Designing a minibinder for a Xanthomonas XVIPCD domain-containing protein

The target is an XVIPCD domain-containing protein from Xanthomonas campestris pv. translucens, possibly represented here by a single domain. Its binding site consists mainly of beta strands and loops.

Target sequence: MHQQCVAGTQALDRQLGRSPDAASACMAASLTDLAARSGLERVDRVLLSEGGRNAQAGERVFVVQGDPKDPDHRWAQMPTDEAVHTPVAQSFERLAEFDQQQALAQTQQAAMQQEVQQQAQRQGAV

Starting binder, 79 residues: MNFDDEFQKLGRQAKKAKSLKEAERLLKELDRVNTEYLNAVEKAKKIGKEALDAVRTNDKRPYLTIRDYLVKLIKRLSQ

Predicted complex (target, then binder):
């Protein structure tokens, strides 16, 4: 996930004529956390929002799974300003906490399933 | 309201639609949801930046992608 966000941010920097910098590292880490929390399986592209009547161009940054031209592509988004100003360490700390919460939930679900299975075995063994 | 979730749901449904009736229903629903989103944005502009940031969860890209797909599907199913 993180390497895909790095690659997508690098592609975005090239498209904008920018050299990678500290903001690029912050963005890649922020987007890794965002993609994981949003349930994406991969990040195929990093895009900035288009300008329009309701928004200025580049106000939000997107992580995209699939082809943006496919009607069932998946995405998540966050303010660009937040993505580039959240420290890298803070983004990975949040990601680690999220991963720990998910692992705990899976363990509790497995324990409950094992309890149900053991109860069924005791009843069936009579 | 999470309008990104609504548009992603409609995109999945559009991809699965196989009848003219379903495609037309989805296009109507898509346009209704987009109107609801735009109205929410206009109300949020009057309140201030915090409210606007809470509503602005997409740009035009997802709506236009889904709409283009449904229009082409309807045209195909009508022939």
């Amino acid at each position: 996930m993180h390497q895909q966000c790095v690659a997508g941010t690098q592609a975005l920097d090239r498209q904008l004529g920018r050299s990678p910098d500290a903001a690029s590292a912050c963005m890649a880490a922020s987007l890794t956390d965002l993609a994981a929390r949003s349930g994406l399986e991969r990040v195929d592209r990093v895009l900035l929002s288009e300008g329009g009547r309701n928004a200025q161009a580049g106000e939000r940054v997107f992580v995209v799974q699939g082809d943006p031209k496919d009607p069932d592509h998946r995405w998540a988004q966050m303010p660009t300003d937040e993505a580039v100003h959240t420290p890298v360490a803070q983004s990975f700390e949040r990601l680690a906490e999220f991963d720990q919460q998910q692992a705990l939930a899976q363990t509790q679900q497995a324990a409950m399933q094992q309890e149900v299975q053991q109860q069924a075995q005791r009843q069936g063994a009579v | 309201m999470n309008f990104d979730d609504e548009f992603q749901k409609l995109g999945r449904q559009a991809k699965k639609a196989k009848s003219l009736k379903e495609a037309e229903r989805l296009l109507k629903e898509l346009d209704r949801v987009n109107t609801e989103y735009l109205n929410a944005v206009e109300k949020a502009k009057k309140i201030g930046k915090e409210a606007l940031d809470a509503v602005r969860t997409n740009d035009k890209r997802p709506y236009l992608t889904i709409r283009d797909y449904l229009v082409k599907l309807i045209k195909r199913l009508s022939q």

At the start, the binder's first and fourth helices meet target Trp75, on a strand, and the target loop around Pro71. Its second helix reaches target Asn54. All structures and binding effects here are computed, not measured. Each trial mutates the best binder so far, called the reference.

1. What does L38Q/R56G do, in helix 2 and the loop before helix 4? It ranks better and becomes the reference. Binder Arg56 gives up a salt bridge to target Glu59 and a hydrogen bond to the target's Asn54 backbone, leaving a glycine that grazes target Arg60 and Gln77. Binder Leu38 skims target Asn54, whereas Gln38 has no lasting partner. Elsewhere, binder Arg61 gains a hydrogen bond to the target's Pro68 backbone. A more flexible loop may help the binder settle, but neither mutation is tested alone.

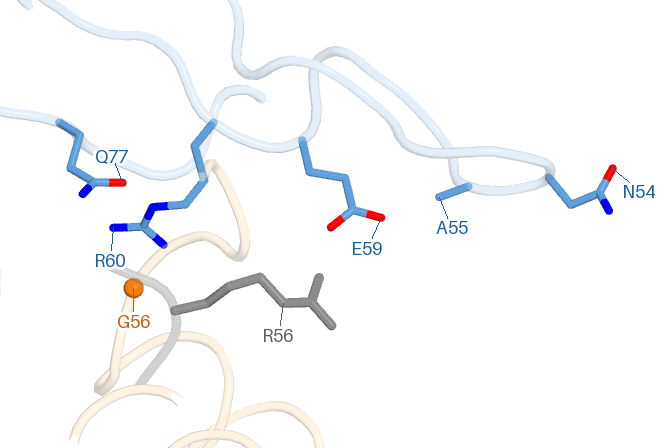
R56G near target Asn54, Glu59, Arg60 and Gln77, with the old side chain gray, the new residue orange and the target's residues blue. In every panel, a dashed line is a polar contact in that particular model; the text follows the consensus of the predictions, so the two can differ.

2. How does E24K/T57A fare? The ranking is essentially unchanged, and the reference stays. Binder position 24, in helix 2, has no regular contact with either charge, and loop position 57 brushes target Gln77 as threonine or alanine. Binder Arg61 loses its bond to target Pro68, with no evident net cost.

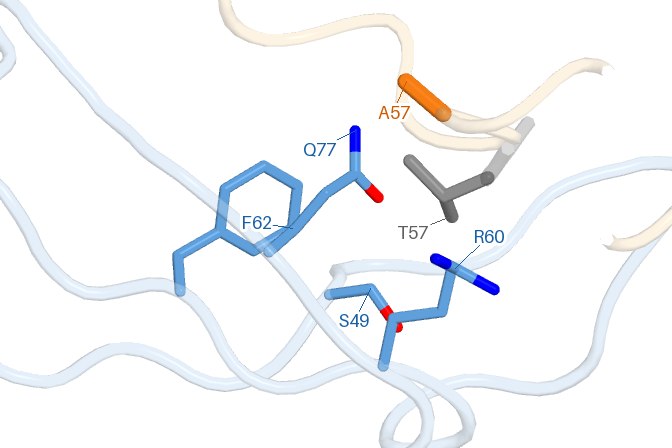
T57A beside target Ser49, Arg60, Phe62 and Gln77.

3. What follows from P62F/Y69R, both in helix 4? The predicted effect is strongly negative. Binder Pro62 rests against target Trp75, while phenylalanine also reaches target Phe62, Val64 and His73. Binder position 69 stays against target Pro71. Despite further new contacts, binder Arg61 loses its hydrogen bonds to target Pro68 and His73, suggesting that the bulky ring may displace its neighbor. A more extensive interface need not be a better one.

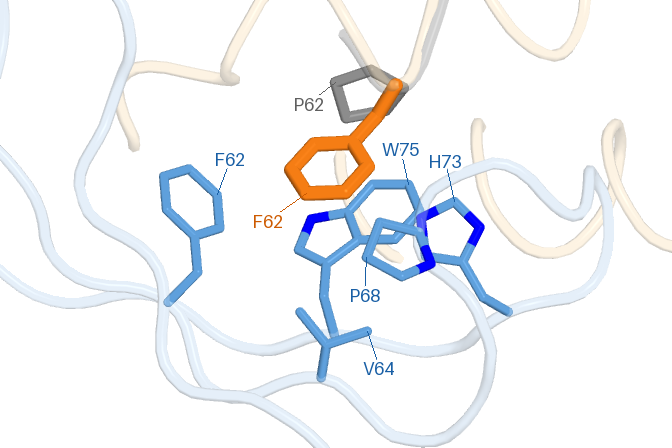
P62F among target Phe62, Val64, His73 and Trp75.

4. Where does Q8L/T65K, in helices 1 and 4, leave the design? It ranks far worse, and the binder cannot be placed reliably on the target. In the reference, binder Gln8 and Thr65 hydrogen-bond to the target backbone at Trp75 and Pro68, respectively. Leucine's side chain cannot make such a bond, and lysine would bring a long, positive side chain near target Lys69. Either could be responsible.

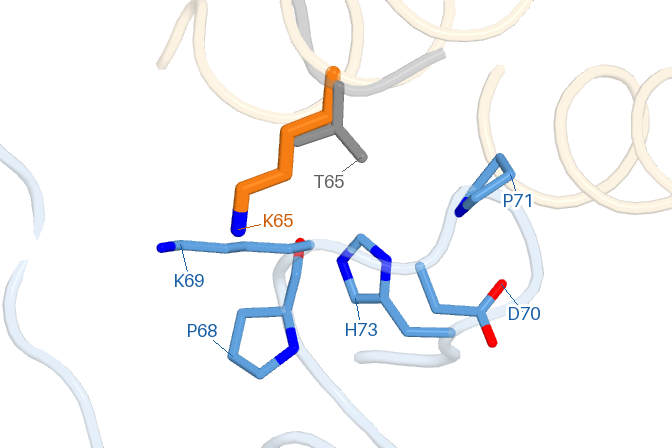
T65K laid onto the earlier design's pose, near target Pro68, Lys69 and Asp70.

5. What happens with D4L/G56E? The predicted effect is negative and large, with no dependable bound arrangement. Leucine removes the carboxylate through which binder Asp4, in helix 1, hydrogen-bonds to target Trp75 and Gln77. Glutamate adds bulk and charge where the binder's loop glycine only skirts target Arg60 and Gln77. Lost bonds and a constrained loop are both plausible causes.

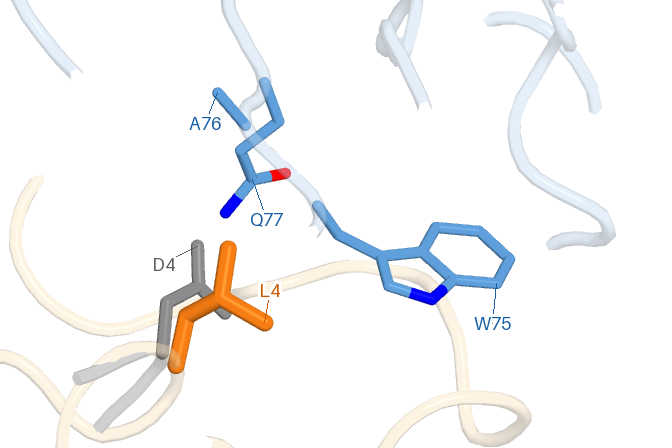
D4L beside target Trp75, Ala76 and Gln77.

6. How does T57Q/R61L compare? It ranks far worse. In helix 4, binder Arg61 hydrogen-bonds to target His73 and the Pro68 backbone, but leucine keeps no stable contact. Binder Gln57 reaches beyond target Gln77 to Ala55, Arg60 and Phe62, all only lightly, and binder Asp59 leaves target Phe62. Losing arginine's long, polar reach is a likely explanation, although the glutamine may contribute.

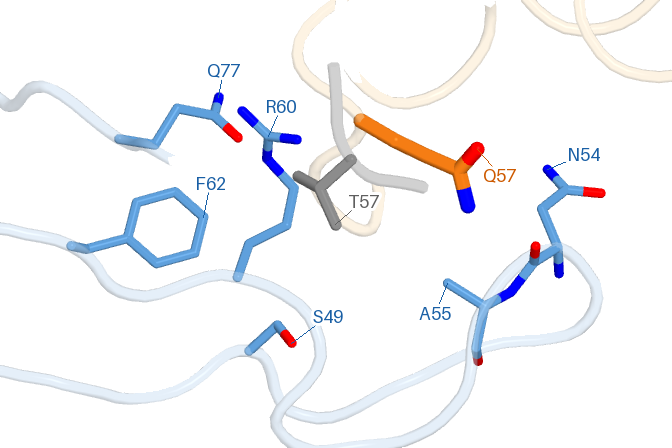
T57Q near target Ala55, Arg60, Phe62 and Gln77.

7. What about T57A/N58P, side by side in the loop? The predicted effect is positive, and both mutations are kept. Binder Ala57 now lies against target Arg60, and Pro58 meets target Ala55, where asparagine had no regular partner. Binder Lys15 gains a salt bridge to target Asp72, and binder Glu42 a hydrogen bond to target Asn54. Proline restricts the backbone and may hold the loop in a suitable shape. The neutral result of trial 2, which includes T57A, hints that the proline matters, alone or with the alanine.

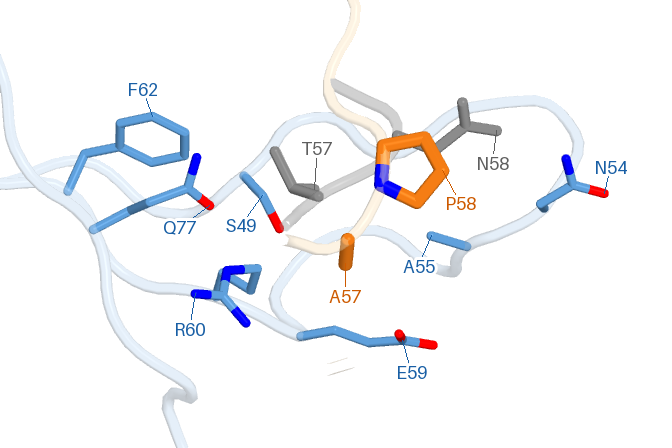
T57A/N58P near target Asn54, Ala55, Arg60 and Gln77.

8. Which way does F7L/L64D move the ranking? This variant ranks better and takes over as the reference. In helix 1, leucine preserves phenylalanine's nonpolar contact with target Trp75, so an aromatic ring appears unnecessary. Binder position 64, in helix 4, does not engage the target before or after, while binder Gln38 gains contact with target Arg53. These contacts do not clearly explain the gain.

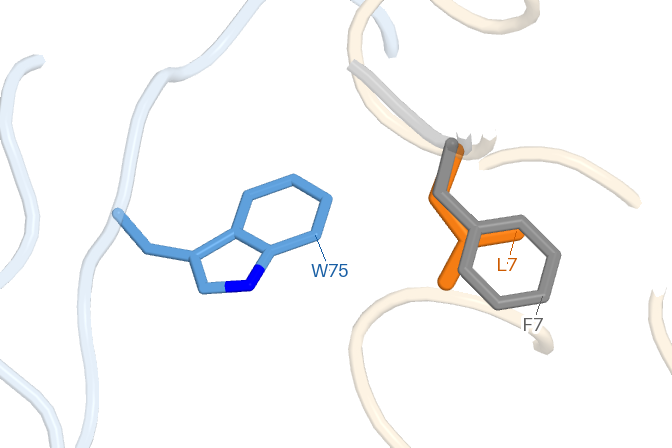
F7L next to target Trp75.

9. What comes of Q38L/T65V? The predicted effect is negative. Binder Leu38 remains against target Arg53 but lacks glutamine's hydrogen bonds to target Asn54. Binder Val65 touches target Lys69 and Pro71, yet loses threonine's bond to the target's Pro68 backbone. The salt bridge from binder Glu42 to target Arg53 also disappears. Both mutations roughly preserve size while removing polar groups, which suggests that shape alone is insufficient at one or both sites.

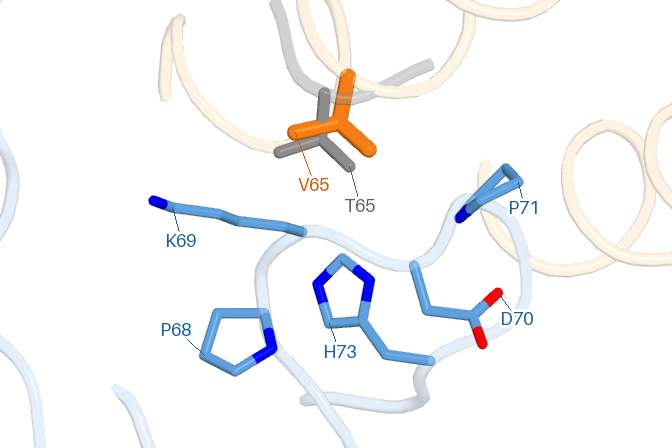
T65V beside target Pro68, Lys69 and Pro71.

10. How does the design respond to K15N/T65H? It ranks far worse. In helix 1, the shorter, neutral asparagine still meets target Pro71 and Asp72 but cannot keep lysine's salt bridge to target Asp70. Binder His65 stays beside target Lys69 without threonine's bond to target Pro68. Contacts shift elsewhere too: binder Arg61 pairs with target Glu50, while binder Gln38 and Glu42 leave target Arg53. The gains apparently do not cover the losses.

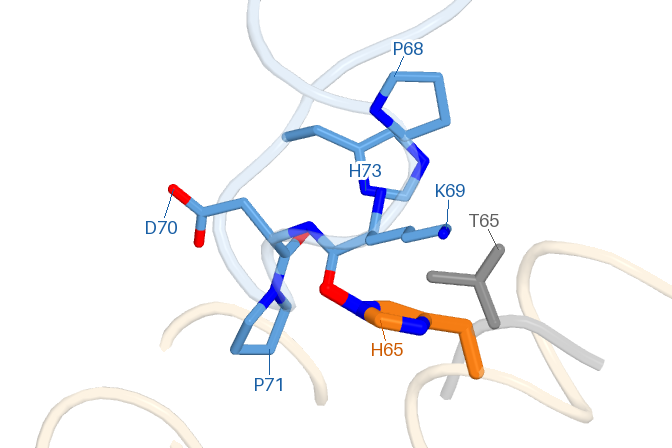
T65H near target Pro68, Lys69, Asp70 and His73.

11. What does E42T do by itself in helix 2? Its predicted effect is negative. Binder Glu42 forms a salt bridge with target Arg53, whereas threonine makes no sustained contact. Since nothing else is mutated, the cost belongs to this substitution, probably because threonine has neither the length nor the charge to engage the arginine.

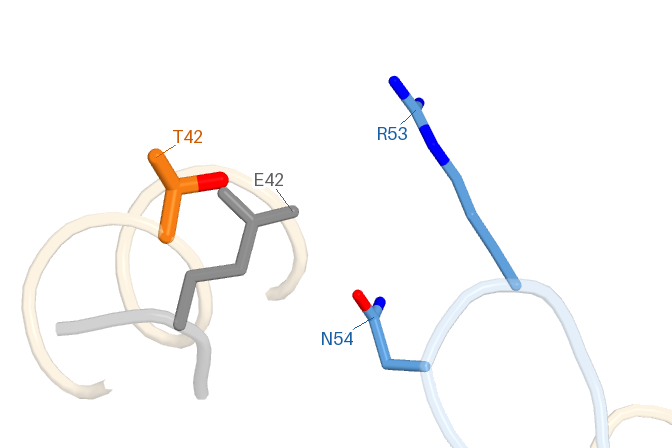
E42T beside target Arg53 and Asn54.

12. Where does L7W/G11V, in helix 1, stand? It ranks far worse, and its position on the target is uncertain. In the reference, binder Leu7 sits against target Trp75, and binder Gly11 lies just within reach of target Pro71 and Asp72. Both replacements add bulk, so crowding is a reasonable inference, though there is no trustworthy structure to show it.

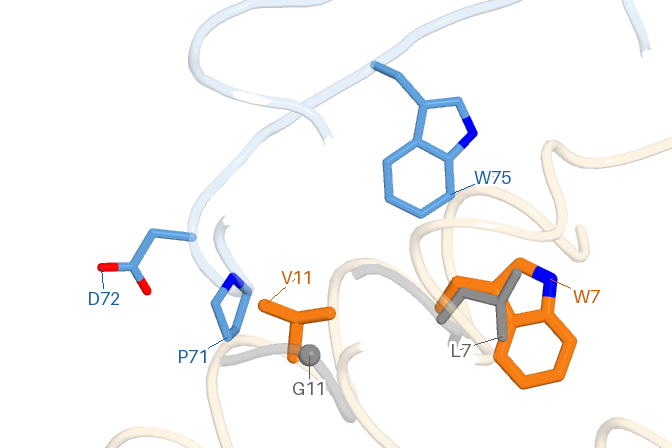
L7W/G11V with target Pro71, Asp72 and Trp75.

13. What is the effect of D4E/R12K, also in helix 1? It is predicted to be strongly negative, although both charges are conserved. Binder Glu4 keeps aspartate's hydrogen bond to target Gln77 but loses the one to target Trp75. Binder position 12 remains in glancing contact with target Pro71 and Asp72. Binder Lys60 gains a salt bridge to target Glu50, while binder Gln38 and Glu42 lose target Arg53. Glutamate's extra methylene may upset a precise bonding geometry, though R12K cannot be excluded.

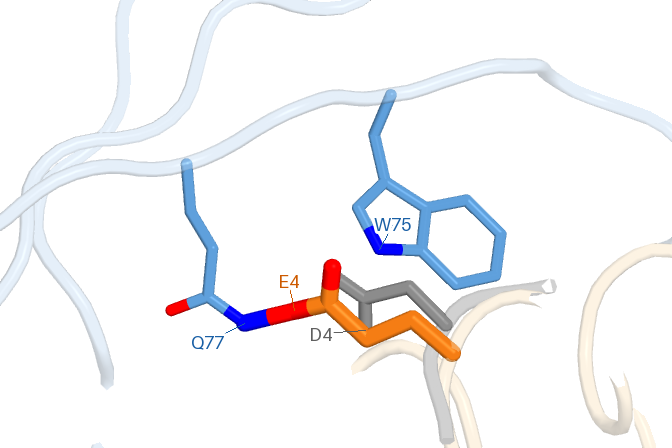
D4E next to target Trp75 and Gln77.

14. How does Q8H fare alone? It ranks far worse. Binder Gln8 lies against target Trp75 and hydrogen-bonds to its backbone, while histidine contacts only target Arg74. Binder Lys15 also slips off target Pro71, and binder Glu42 loses its bridge to target Arg53. Histidine is polar too, but its rigid ring probably cannot present a bonding group to the strand as glutamine's flexible amide does.

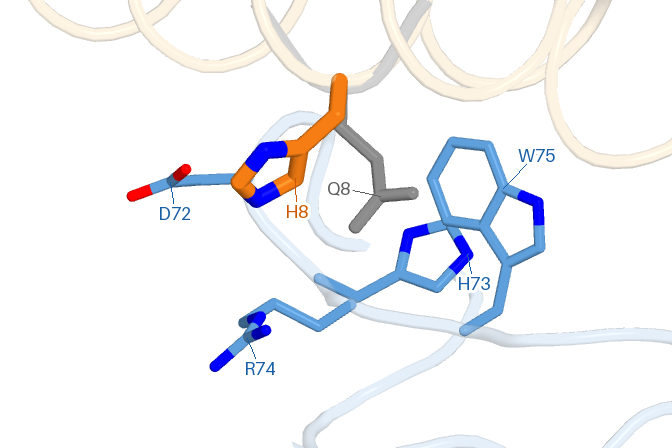
Q8H among target Asp72, His73, Arg74 and Trp75.

15. What does K45R/P62E bring, in helices 2 and 4? The predicted effect is strongly negative, and no credible complex emerges. In the reference, binder Lys45 hydrogen-bonds to the target's Asn54 backbone, and binder Pro62 meets target Trp75. Arginine conserves the charge at the first site, whereas glutamate puts a charge at a nonpolar contact, which may be costly. This trial alone cannot separate them.

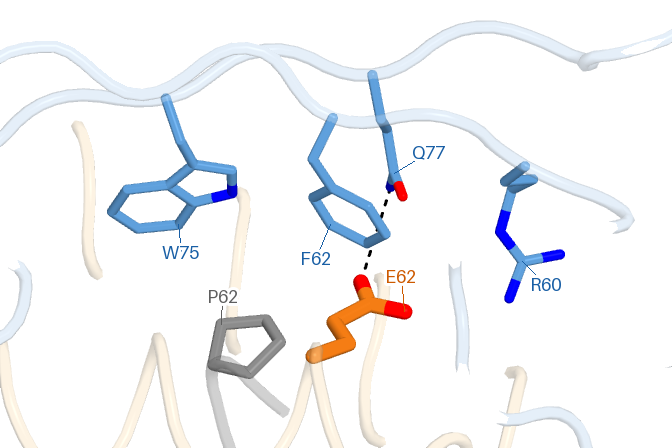
P62E near target Arg60, Phe62, Trp75 and Gln77.

16. And K45R on its own? It ranks better and becomes the reference. Binder Arg45 keeps the bond to the target's Asn54 backbone and adds one to that residue's side chain, plausibly because its guanidinium group offers more donors than lysine's amine. Hydrogen bonds also appear from binder Tyr37 to target Gln77 and from the binder's Asp53 backbone to target Arg60. This points to P62E as the damaging mutation in trial 15.

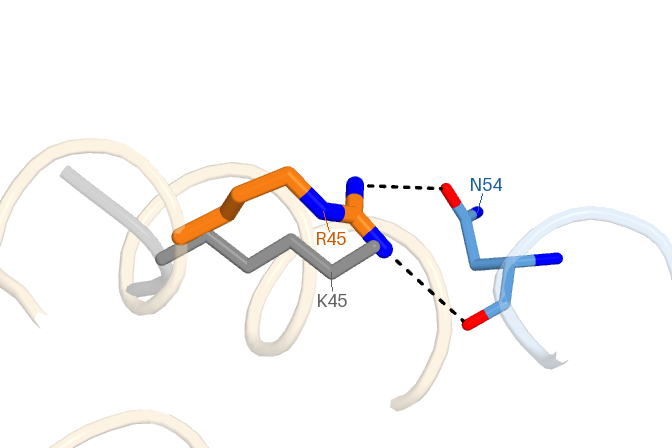
K45R beside target Asn54.

17. How does Q38H/K60R, in helices 2 and 4, turn out? The predicted effect is negative, so the reference stands. Like glutamine, binder His38 touches target Arg53 and bonds to target Asn54. Binder Arg60 retains lysine's backbone bond with target Gly51 and adds contact with target Glu50. These local contacts explain little, but binder Tyr37 and Asp53 lose their hydrogen bonds to the target, suggesting a wider shift in fit.

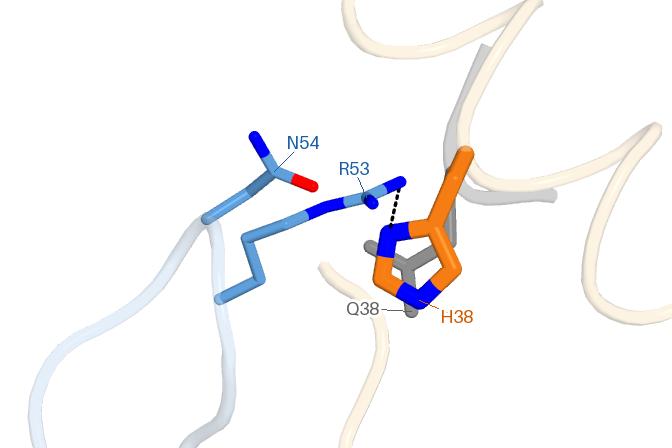
Q38H next to target Arg53 and Asn54.

The best design is that of trial 16, carrying F7L/L38Q/K45R/R56G/T57A/N58P/L64D. It ranks far better than the start, and its interface is predicted with confidence.

Final sequence: MNFDDELQKLGRQAKKAKSLKEAERLLKELDRVNTEYQNAVEKARKIGKEALDAVGAPDKRPYDTIRDYLVKLIKRLSQ

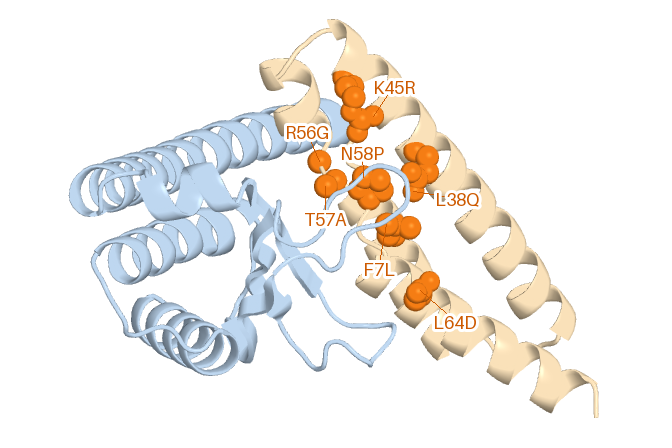
The final complex, with the target pale blue, the binder pale orange and side chains that differ from the start as orange spheres.

Around target Trp75 and Gln77, the predictions favor precise polar groups beside modest nonpolar ones: binder Asp4 and Gln8 for hydrogen bonds, and Leu7 and Pro62 against the tryptophan. Along the target loop from Pro68 to His73, they favor binder Lys15 for a salt bridge and Arg61 and Thr65 for hydrogen bonds, with binder Ile66 and Tyr69 covering target Pro71.

At target Arg53 and Asn54, the preferred binder side chains are long and polar: Gln38, acidic Glu42 and basic Arg45. The favored binder loop has compact Gly56, Ala57 and Pro58, after which Asp59 and Lys60 bond to the target backbone around Glu50 and Gly51.

Single mutations support the choices at binder positions 8, 42 and 45, while the rest depend on paired mutations or modelled contacts. For predicted binding, avoid extra bulk at binder positions 7 and 11 together, a large or charged residue at 62, and nonpolar replacements for hydrogen-bonding side chains. Even a swap that preserves charge or polarity deserves caution, because this site appears sensitive to side-chain length and shape.